The binder covers a largely hydrophobic surface on the cell division protein FtsA from Chloroflexota, made of a strand near the start of the chain, a helix and neighbouring loops. It is a nanobody, numbered sequentially here rather than by an antibody scheme. All structures and binding outcomes below are computational predictions, and none has been measured.

Target: MKRRQIAAIDVGTSKICTVMADTENGDLRILGVGVVPSRGLQKGMVVNLNEAKEAIRESVSMAENCWL

Starting nanobody: QVQLVESGGGSVQAGGSLRLSCAASGNTSSLNTMGWFRQGPGKEREGVASILILFDVTYYTDSVKGRFTISQDNAKNTIYLQMNSLKPEDTAMYFCAGSRSVNLKLGLPGAYDYWGRGTQVTVSS

Predicted starting complex, target first:
Amino acid sequence: MKRRQIAAIDVGTSKICTVMADTENGDLRILGVGVVPSRGLQKGMVVNLNEAKEAIRESVSMAENCWL
Amino acid sequence: QVQLVESGGGSVQAGGSLRLSCAASGNTSSLNTMGWFRQGPGKEREGVASILILFDVTYYTDSVKGRFTISQDNAKNTIYLQMNSLKPEDTAMYFCAGSRSVNLKLGLPGAYDYWGRGTQVTVSS
Repeated sequence: MKRRQIAAIDVGTSKICTVMADTENGDLRILGVGVVPSRGLQKGMVVNLNEAKEAIRESVSMAENCWL
Repeated sequence: QVQLVESGGGSVQAGGSLRLSCAASGNTSSLNTMGWFRQGPGKEREGVASILILFDVTYYTDSVKGRFTISQDNAKNTIYLQMNSLKPEDTAMYFCAGSRSVNLKLGLPGAYDYWGRGTQVTVSS
């Protein structure tokens, strides 16, 4: 029995989405999701680095606290 | 093209520490995500730690949280993995990986474009 932990952070211009999941024998289980509005990004360009970092970290925190 | 070279592996007693380095060369401005994977005997390759380079945002698999720290030195195009409180279960070939994508992915080796050859870490009890 193998269980692998997966996390993905999708840094988009409009929204940042963090998904936490694991797999067991090919079956995917979503453990948590965090979606926040993007800040500090415009058309894929960083216009405010500190705001972008903060928004990314907010998405991760939300996913970690929203365990199913 | 990007080349990744790991160093710092070796043998250590349980409870010990090692620091791995991964130096990137070539077109390193295209690297947006880097991370560490490991593969133990008879096991699938698993994600250990990942970092979004530009944003300095890190993420760790649960089994290493509090013991391992991923960090970067952008002036040297190098990431590190500080491994403390090592356990025999940490024994594995450790691989550095890099991606052109700004998306951080832990545990998804197919999402990475560049790979190092690996460095062996052996933790004896």

Initially, CDR2 rests on the target's helix, with binder F55 against target V46, L49, A52, K53 and I56. CDR3 runs along target I6 to V11, and framework E44 forms a salt bridge with target R4. Each variant is made from and compared with the incumbent, the best design so far.

## Variant 1: positions 101, 102 and 103

CDR3 takes S to R at position 101, V to N at position 102 and N to I at position 103. Predicted binding is much stronger, and this becomes the incumbent.

The pose shifts. Where V102 only grazed target V11, N102 pairs backbone to backbone with target I9, as neighbouring β-strands do. Position 103 leaves target I9 to V11 and sets its new hydrophobic side chain against I6, while 101 still has no steady contact. Binder D56 gains a salt bridge with target K53, though F55 and Y59 lose some packing. A better strand alignment may explain the gain, but no substitution is isolated.

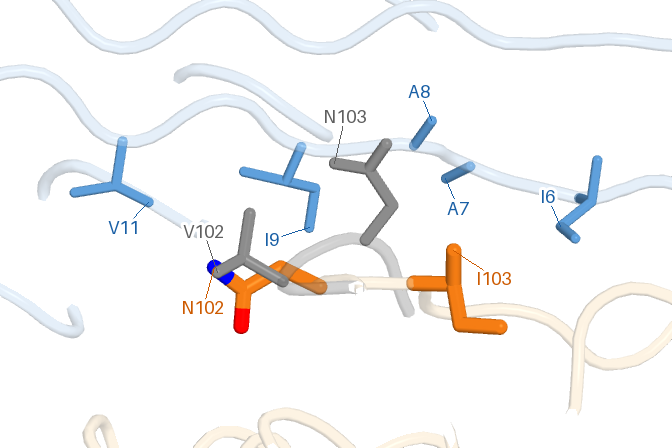
Binder V102N and N103I near target I6 to V11, with the old binder laid onto the new pose, old side chains gray, new ones orange and target residues blue. In every panel, a dashed line is a polar contact in that particular model; the discussion ignores those that don't recur across predictions.

## Variant 2: positions 106 and 110

With L to P at position 106 and G to S at position 110, both in CDR3, the design is a better predicted binder and takes over as incumbent.

Position 106 only brushes target Q5 before and after, and 110 has no steady contact. However, binder K105 gains packing and a backbone hydrogen bond with target A7. Proline restricts backbone rotation and may help hold its neighbour in place.

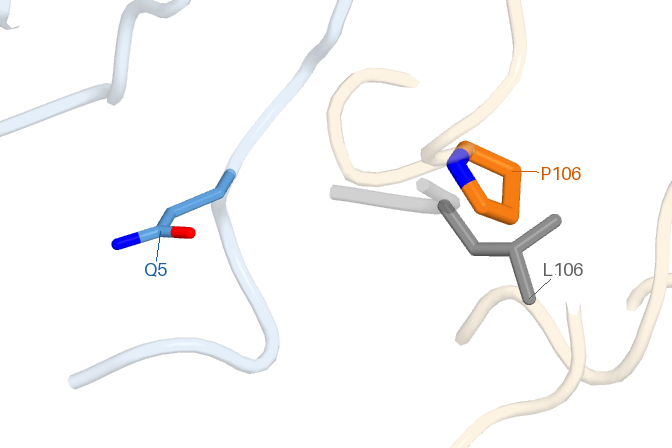
Binder L106P beside target Q5.

## Variant 3: positions 103 and 108

I to S at position 103 and L to F at position 108, in CDR3, bring a large predicted loss.

Both original residues pack against target I6, and the variant has no reliable pose. Small, polar serine plausibly gives up hydrophobic cover, though phenylalanine may contribute to the loss.

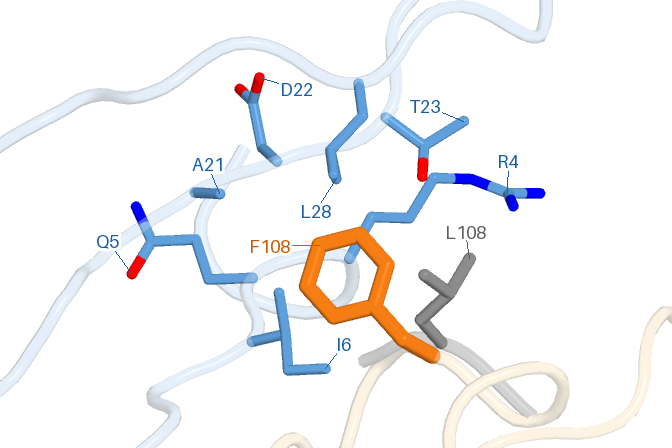
Binder L108F near target I6, T23 and L28, overlaid on the earlier pose.

## Variant 4: positions 54 and 56

CDR2 receives L to V at position 54 and D to N at position 56. Predicted binding is weaker.

Position 54 remains at the fringe of target V46 and L49. Binder D56 had a backbone hydrogen bond to target K53, which N56 hardly reaches. That lost contact is one possible cause.

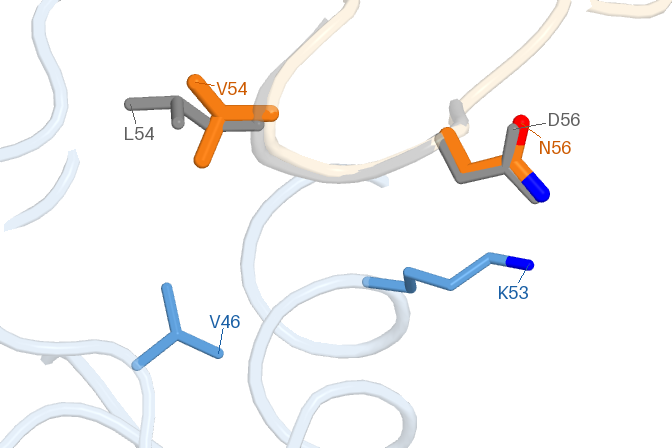
Binder L54V and D56N near target V46 and K53.

## Variant 5: positions 104, 106 and 108

This variant combines L to Y at position 104, P to T at position 106 and L to Y at position 108, all in CDR3. It is a much poorer predicted binder.

Y104 adds packing on target A7 and V60, and Y108 hydrogen-bonds to the backbone of target R4 and T23. But T106 loses touch with target Q5, and binder K105 loses its hold on target A7. Strand pairing may matter more than the added contacts.

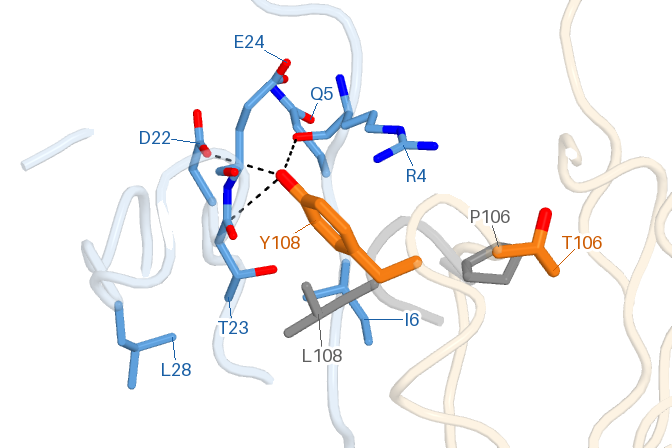
Binder P106T and L108Y near target R4, Q5, I6 and T23.

## Variant 6: positions 107 and 111

After G to W at position 107 and A to V at position 111 in CDR3, predicted binding is far weaker.

G107 pairs with the backbone of target Q5, while A111 skims target I6. The variant cannot be placed with confidence. Glycine allows backbone angles that other residues resist, so tryptophan may distort the loop.

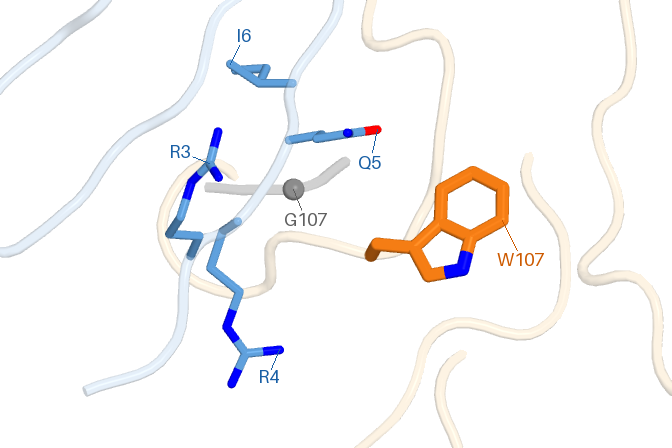
Binder G107W beside target R3 to I6.

## Variant 7: positions 103 and 107

I to F at position 103 and G to D at position 107 in CDR3 give a predicted loss.

F103 extends its packing from target I6 to A8. D107 keeps the bond to target Q5 and adds contact with R4, and the framework gains polar contacts with target K2 and R4. Yet binder K105 again parts from target A7, which may outweigh these additions.

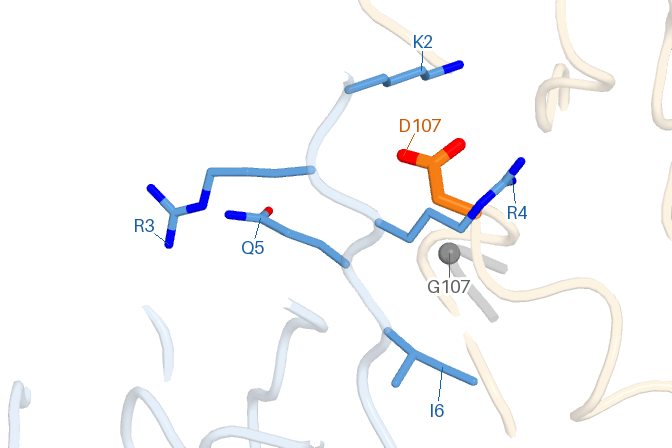
Binder G107D beside target K2 to I6.

## Variant 8: positions 107 and 108

Here CDR3 carries G to F at position 107 and L to N at position 108. The predicted loss is large.

No dependable pose emerges. Bulk at the glycine could disturb pairing with target Q5, and polar asparagine is a poor chemical match for target I6, where leucine packed.

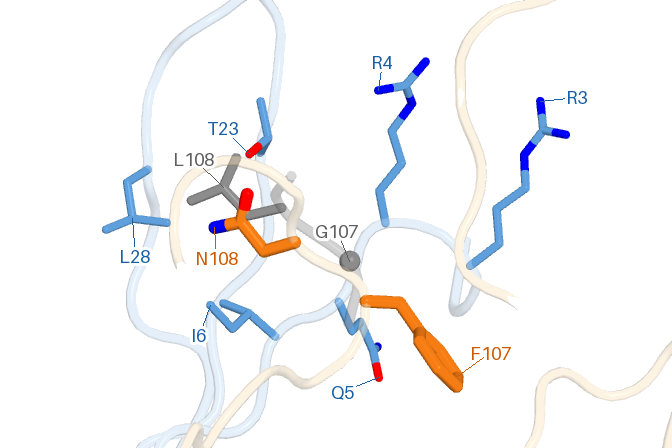
Binder G107F and L108N near target Q5 and I6, overlaid on the earlier pose.

## Variant 9: positions 102 and 103

N to V at position 102 and I to P at position 103, in CDR3, make a far poorer predicted binder.

The originals pair with target I9 and pack on I6, respectively, but the variant's placement is uncertain. Proline lacks a backbone NH and fits strands badly, although the return to valine could also matter.

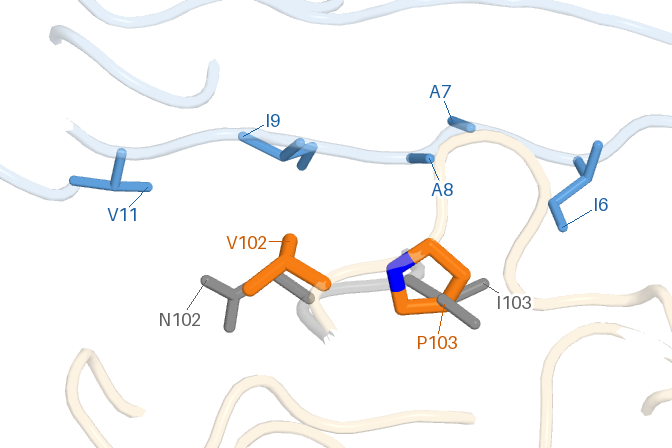
Binder N102V and I103P near target I6 to V11, overlaid on the earlier pose.

## Variant 10: positions 55 and 102

F to L at position 55 in CDR2 accompanies N to L at position 102 in CDR3. Predicted binding is much weaker.

The modelled pose is again unreliable. Binder F55 sits among target V11, V46, A52 and I56, a pocket that leucine may underfill. The change at 102 could also unsettle pairing with target I9.

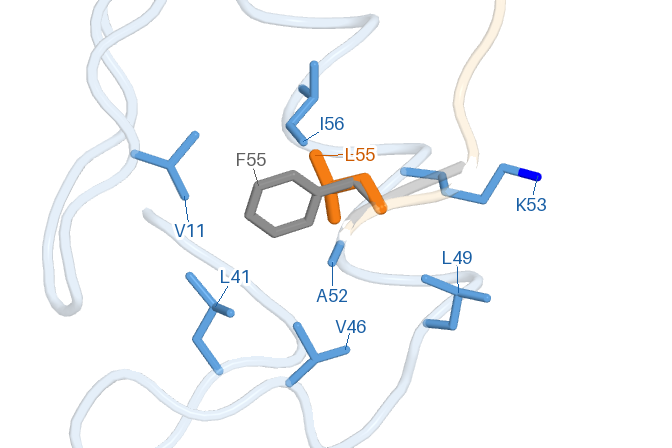
Binder F55L near target V11, V46, A52 and I56, overlaid on the earlier pose.

## Variant 11: positions 108 and 112

L to W at position 108 and Y to W at position 112, in CDR3, yield a predicted gain and a new incumbent.

Leucine packed only on target I6, whereas the broad ring of W108 also covers D22, T23 and L28. Position 112 has no steady contact either way, so W108 is the likelier, though unproven, source of the gain.

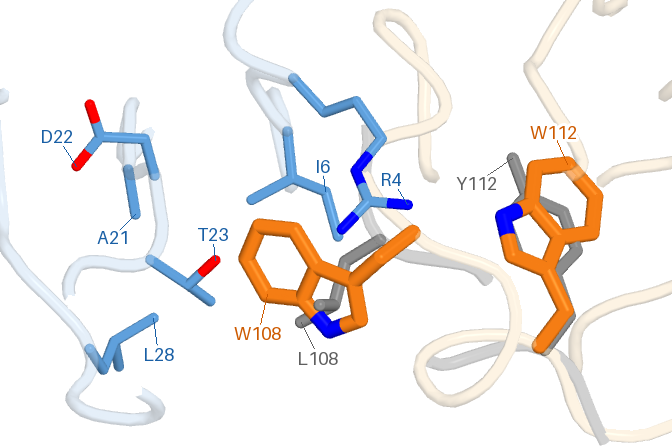
Binder L108W and Y112W, with target I6, D22, T23 and L28.

## Variant 12: positions 54 and 104

With L to F at position 54 in CDR2 and L to F at position 104 in CDR3, predicted binding is about the same. The incumbent stays.

F104 keeps its backbone bond to target A7 and adds packing on A7 and V60. Meanwhile, position 54 loosens from target V46, binder T58 loses its bond to target R57, and binder K105 leaves target M20. These changes may cancel.

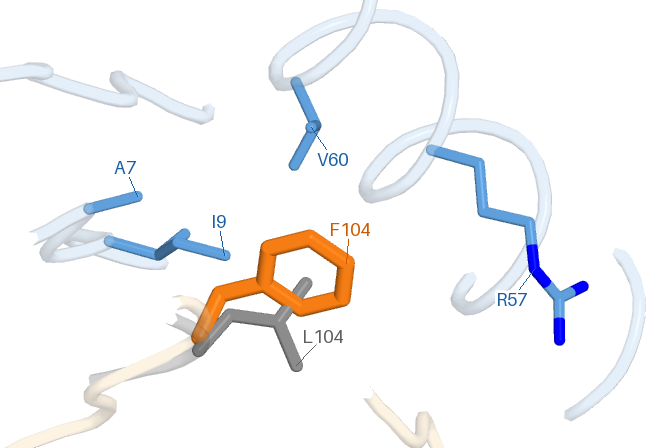
Binder L104F near target A7, I9 and V60.

## Variant 13: positions 56, 107 and 108

D to E at position 56 in CDR2 joins G to I at position 107 and W to H at position 108 in CDR3. A large predicted loss follows.

E56 trades the bond to target K53 for packing on L49. I107 lies against target R3 to Q5 without glycine's backbone bond, and the smaller H108 retains only target T23. Binder T58 and K105 also lose backbone bonds, so several causes are plausible.

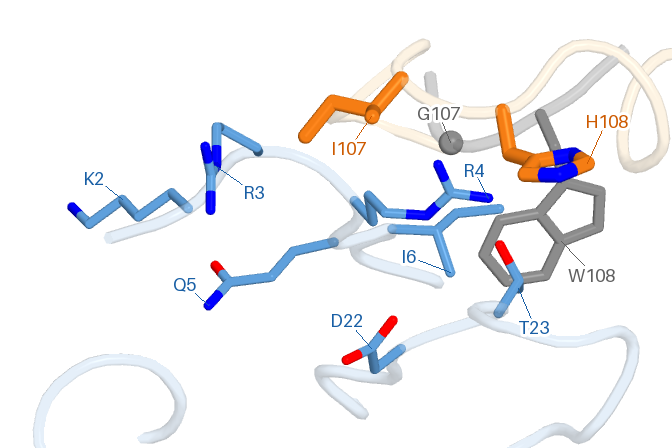
Binder G107I and W108H near target R3 to I6 and T23.

## Variant 14: positions 57 and 106

The substitutions are V to Y at position 57 in CDR2 and P to I at position 106 in CDR3. Predicted binding is far weaker.

Position 57 still packs on target K53, I56 and R57, and 106 still grazes Q5 and I6. Despite new contacts with target R4, the bonds from binder T58 to target R57 and binder K105 to target A7 disappear. The latter loss fits a supporting role for proline.

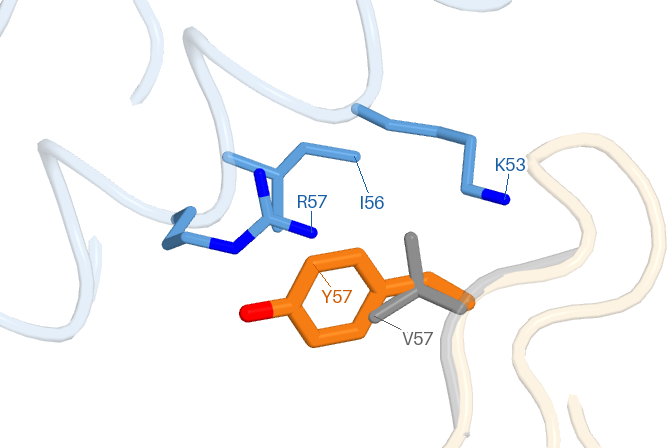
Binder V57Y against target K53, I56 and R57.

## Variant 15: positions 107 and 111

G to S at position 107 and A to Y at position 111 in CDR3 produce a much poorer predicted binder.

S107 packs on target R4 and Q5, and Y111 on I6. The backbone-to-backbone bond at 107 gives way to a different hydrogen bond with Q5, and binder T58 and K105 lose their backbone bonds. Even a small side chain may disturb this stretch, though tyrosine could share responsibility.

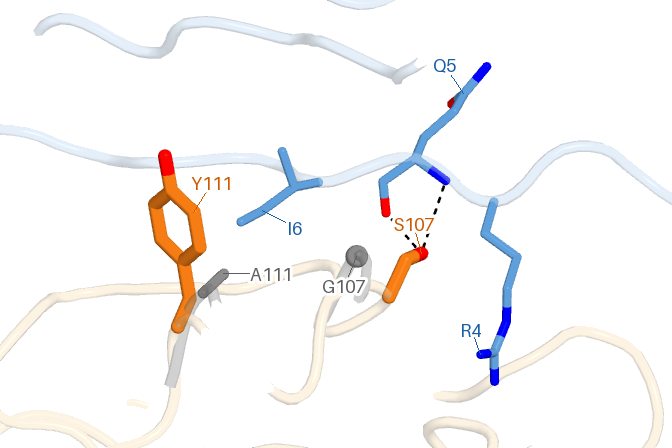
Binder G107S and A111Y near target R4, Q5 and I6.

## Variant 16: positions 104 and 109

Pairing L to F at position 104 with P to T at position 109 in CDR3 weakens predicted binding.

F104 again reaches target V60 while binder K105 leaves target M20. T109 loses proline's faint contact with target R4. Since F104 also appears in the neutral variant 12, lost loop rigidity at 109 is a possible explanation.

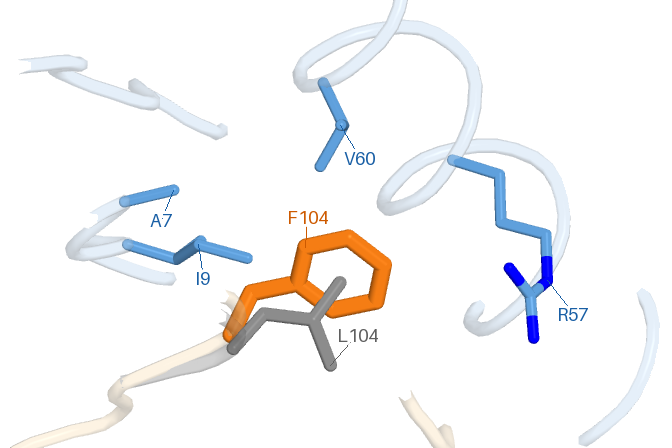
Binder L104F beside target A7, I9, R57 and V60.

## Variant 17: positions 54 and 56

L to V at position 54 and D to Y at position 56 in CDR2 leave predicted binding essentially unchanged, and are not carried forward.

V54 loosens from target V46, and Y56 only skims target L49 and K53. The backbone bond to K53 therefore seems dispensable, and the contacts do not explain why variant 4 fares worse.

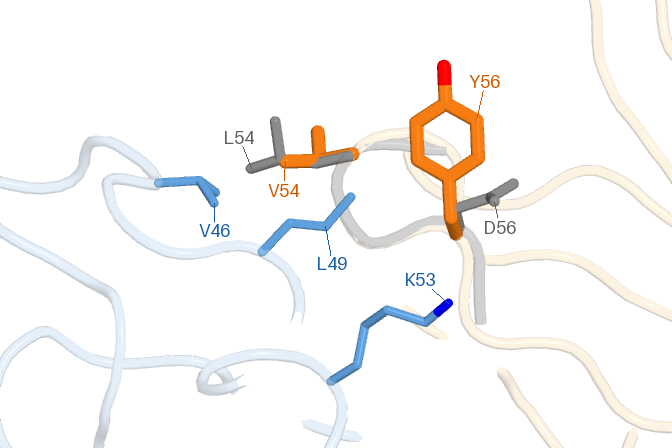
Binder L54V and D56Y near target V46, L49 and K53.

## Variant 18: positions 55 and 102

F to W at position 55 in CDR2 and N to M at position 102 in CDR3 cause a large predicted loss.

W55 keeps the pocket contacts and adds target L41. M102 keeps its pairing with target I9 and adds V11, while binder L54 leaves target V46. The contacts offer no clear explanation, though two larger residues beside V11 may crowd each other.

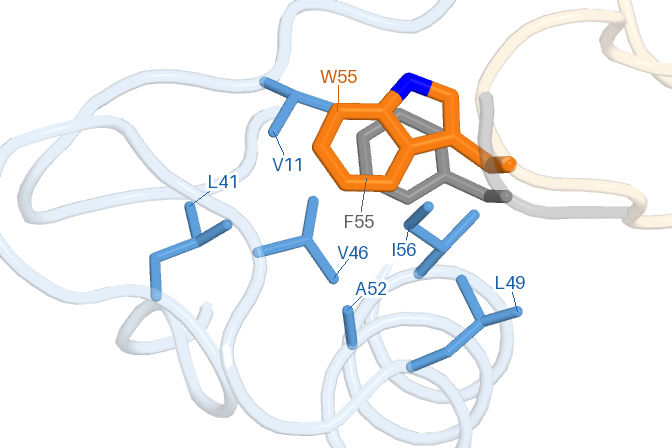
Binder F55W among target V11, L41, V46, A52 and I56.

## What the predictions favor

The best design is variant 11, which also carries the substitutions of variants 1 and 2. It has a confidently modelled interface and much stronger predicted binding than the start.

Final nanobody: QVQLVESGGGSVQAGGSLRLSCAASGNTSSLNTMGWFRQGPGKEREGVASILILFDVTYYTDSVKGRFTISQDNAKNTIYLQMNSLKPEDTAMYFCAGSRRNILKPGWPSAWDYWGRGTQVTVSS

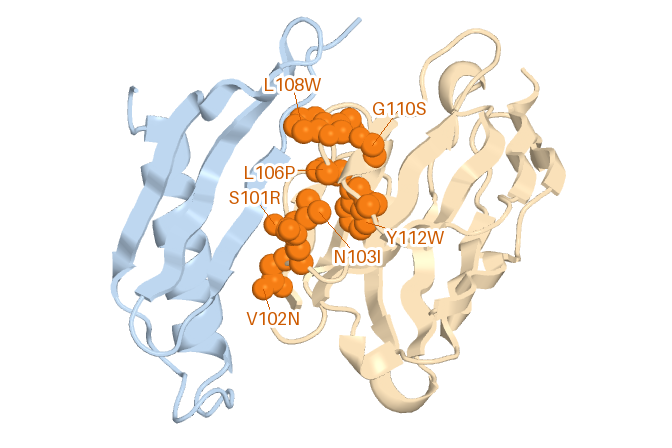
The final complex, with the target pale blue, the binder pale orange and side chains that differ from the start as orange spheres.

The predictions favor a CDR3 that pairs with the target's strand: binder N102 with target I9, L104 and K105 with A7, and G107 with Q5. Proline at 106 appears to support this arrangement, and K105 also forms a salt bridge with target E64. Around target I6, they favor hydrophobic isoleucine at 103 and a broad tryptophan at 108 that reaches D22, T23 and L28.

In CDR2, they favor phenylalanine at 55 in the pocket of target V11, V46, A52 and I56, with compact valine at 57 against the helix. Positions 54 and 56 look more tolerant.

Replacing F55, N102, I103, P106 or G107 in the incumbent always accompanies a predicted loss, although never as a lone substitution. Above all, the predictions argue against adding side-chain contacts at the expense of backbone pairing with the target's strand.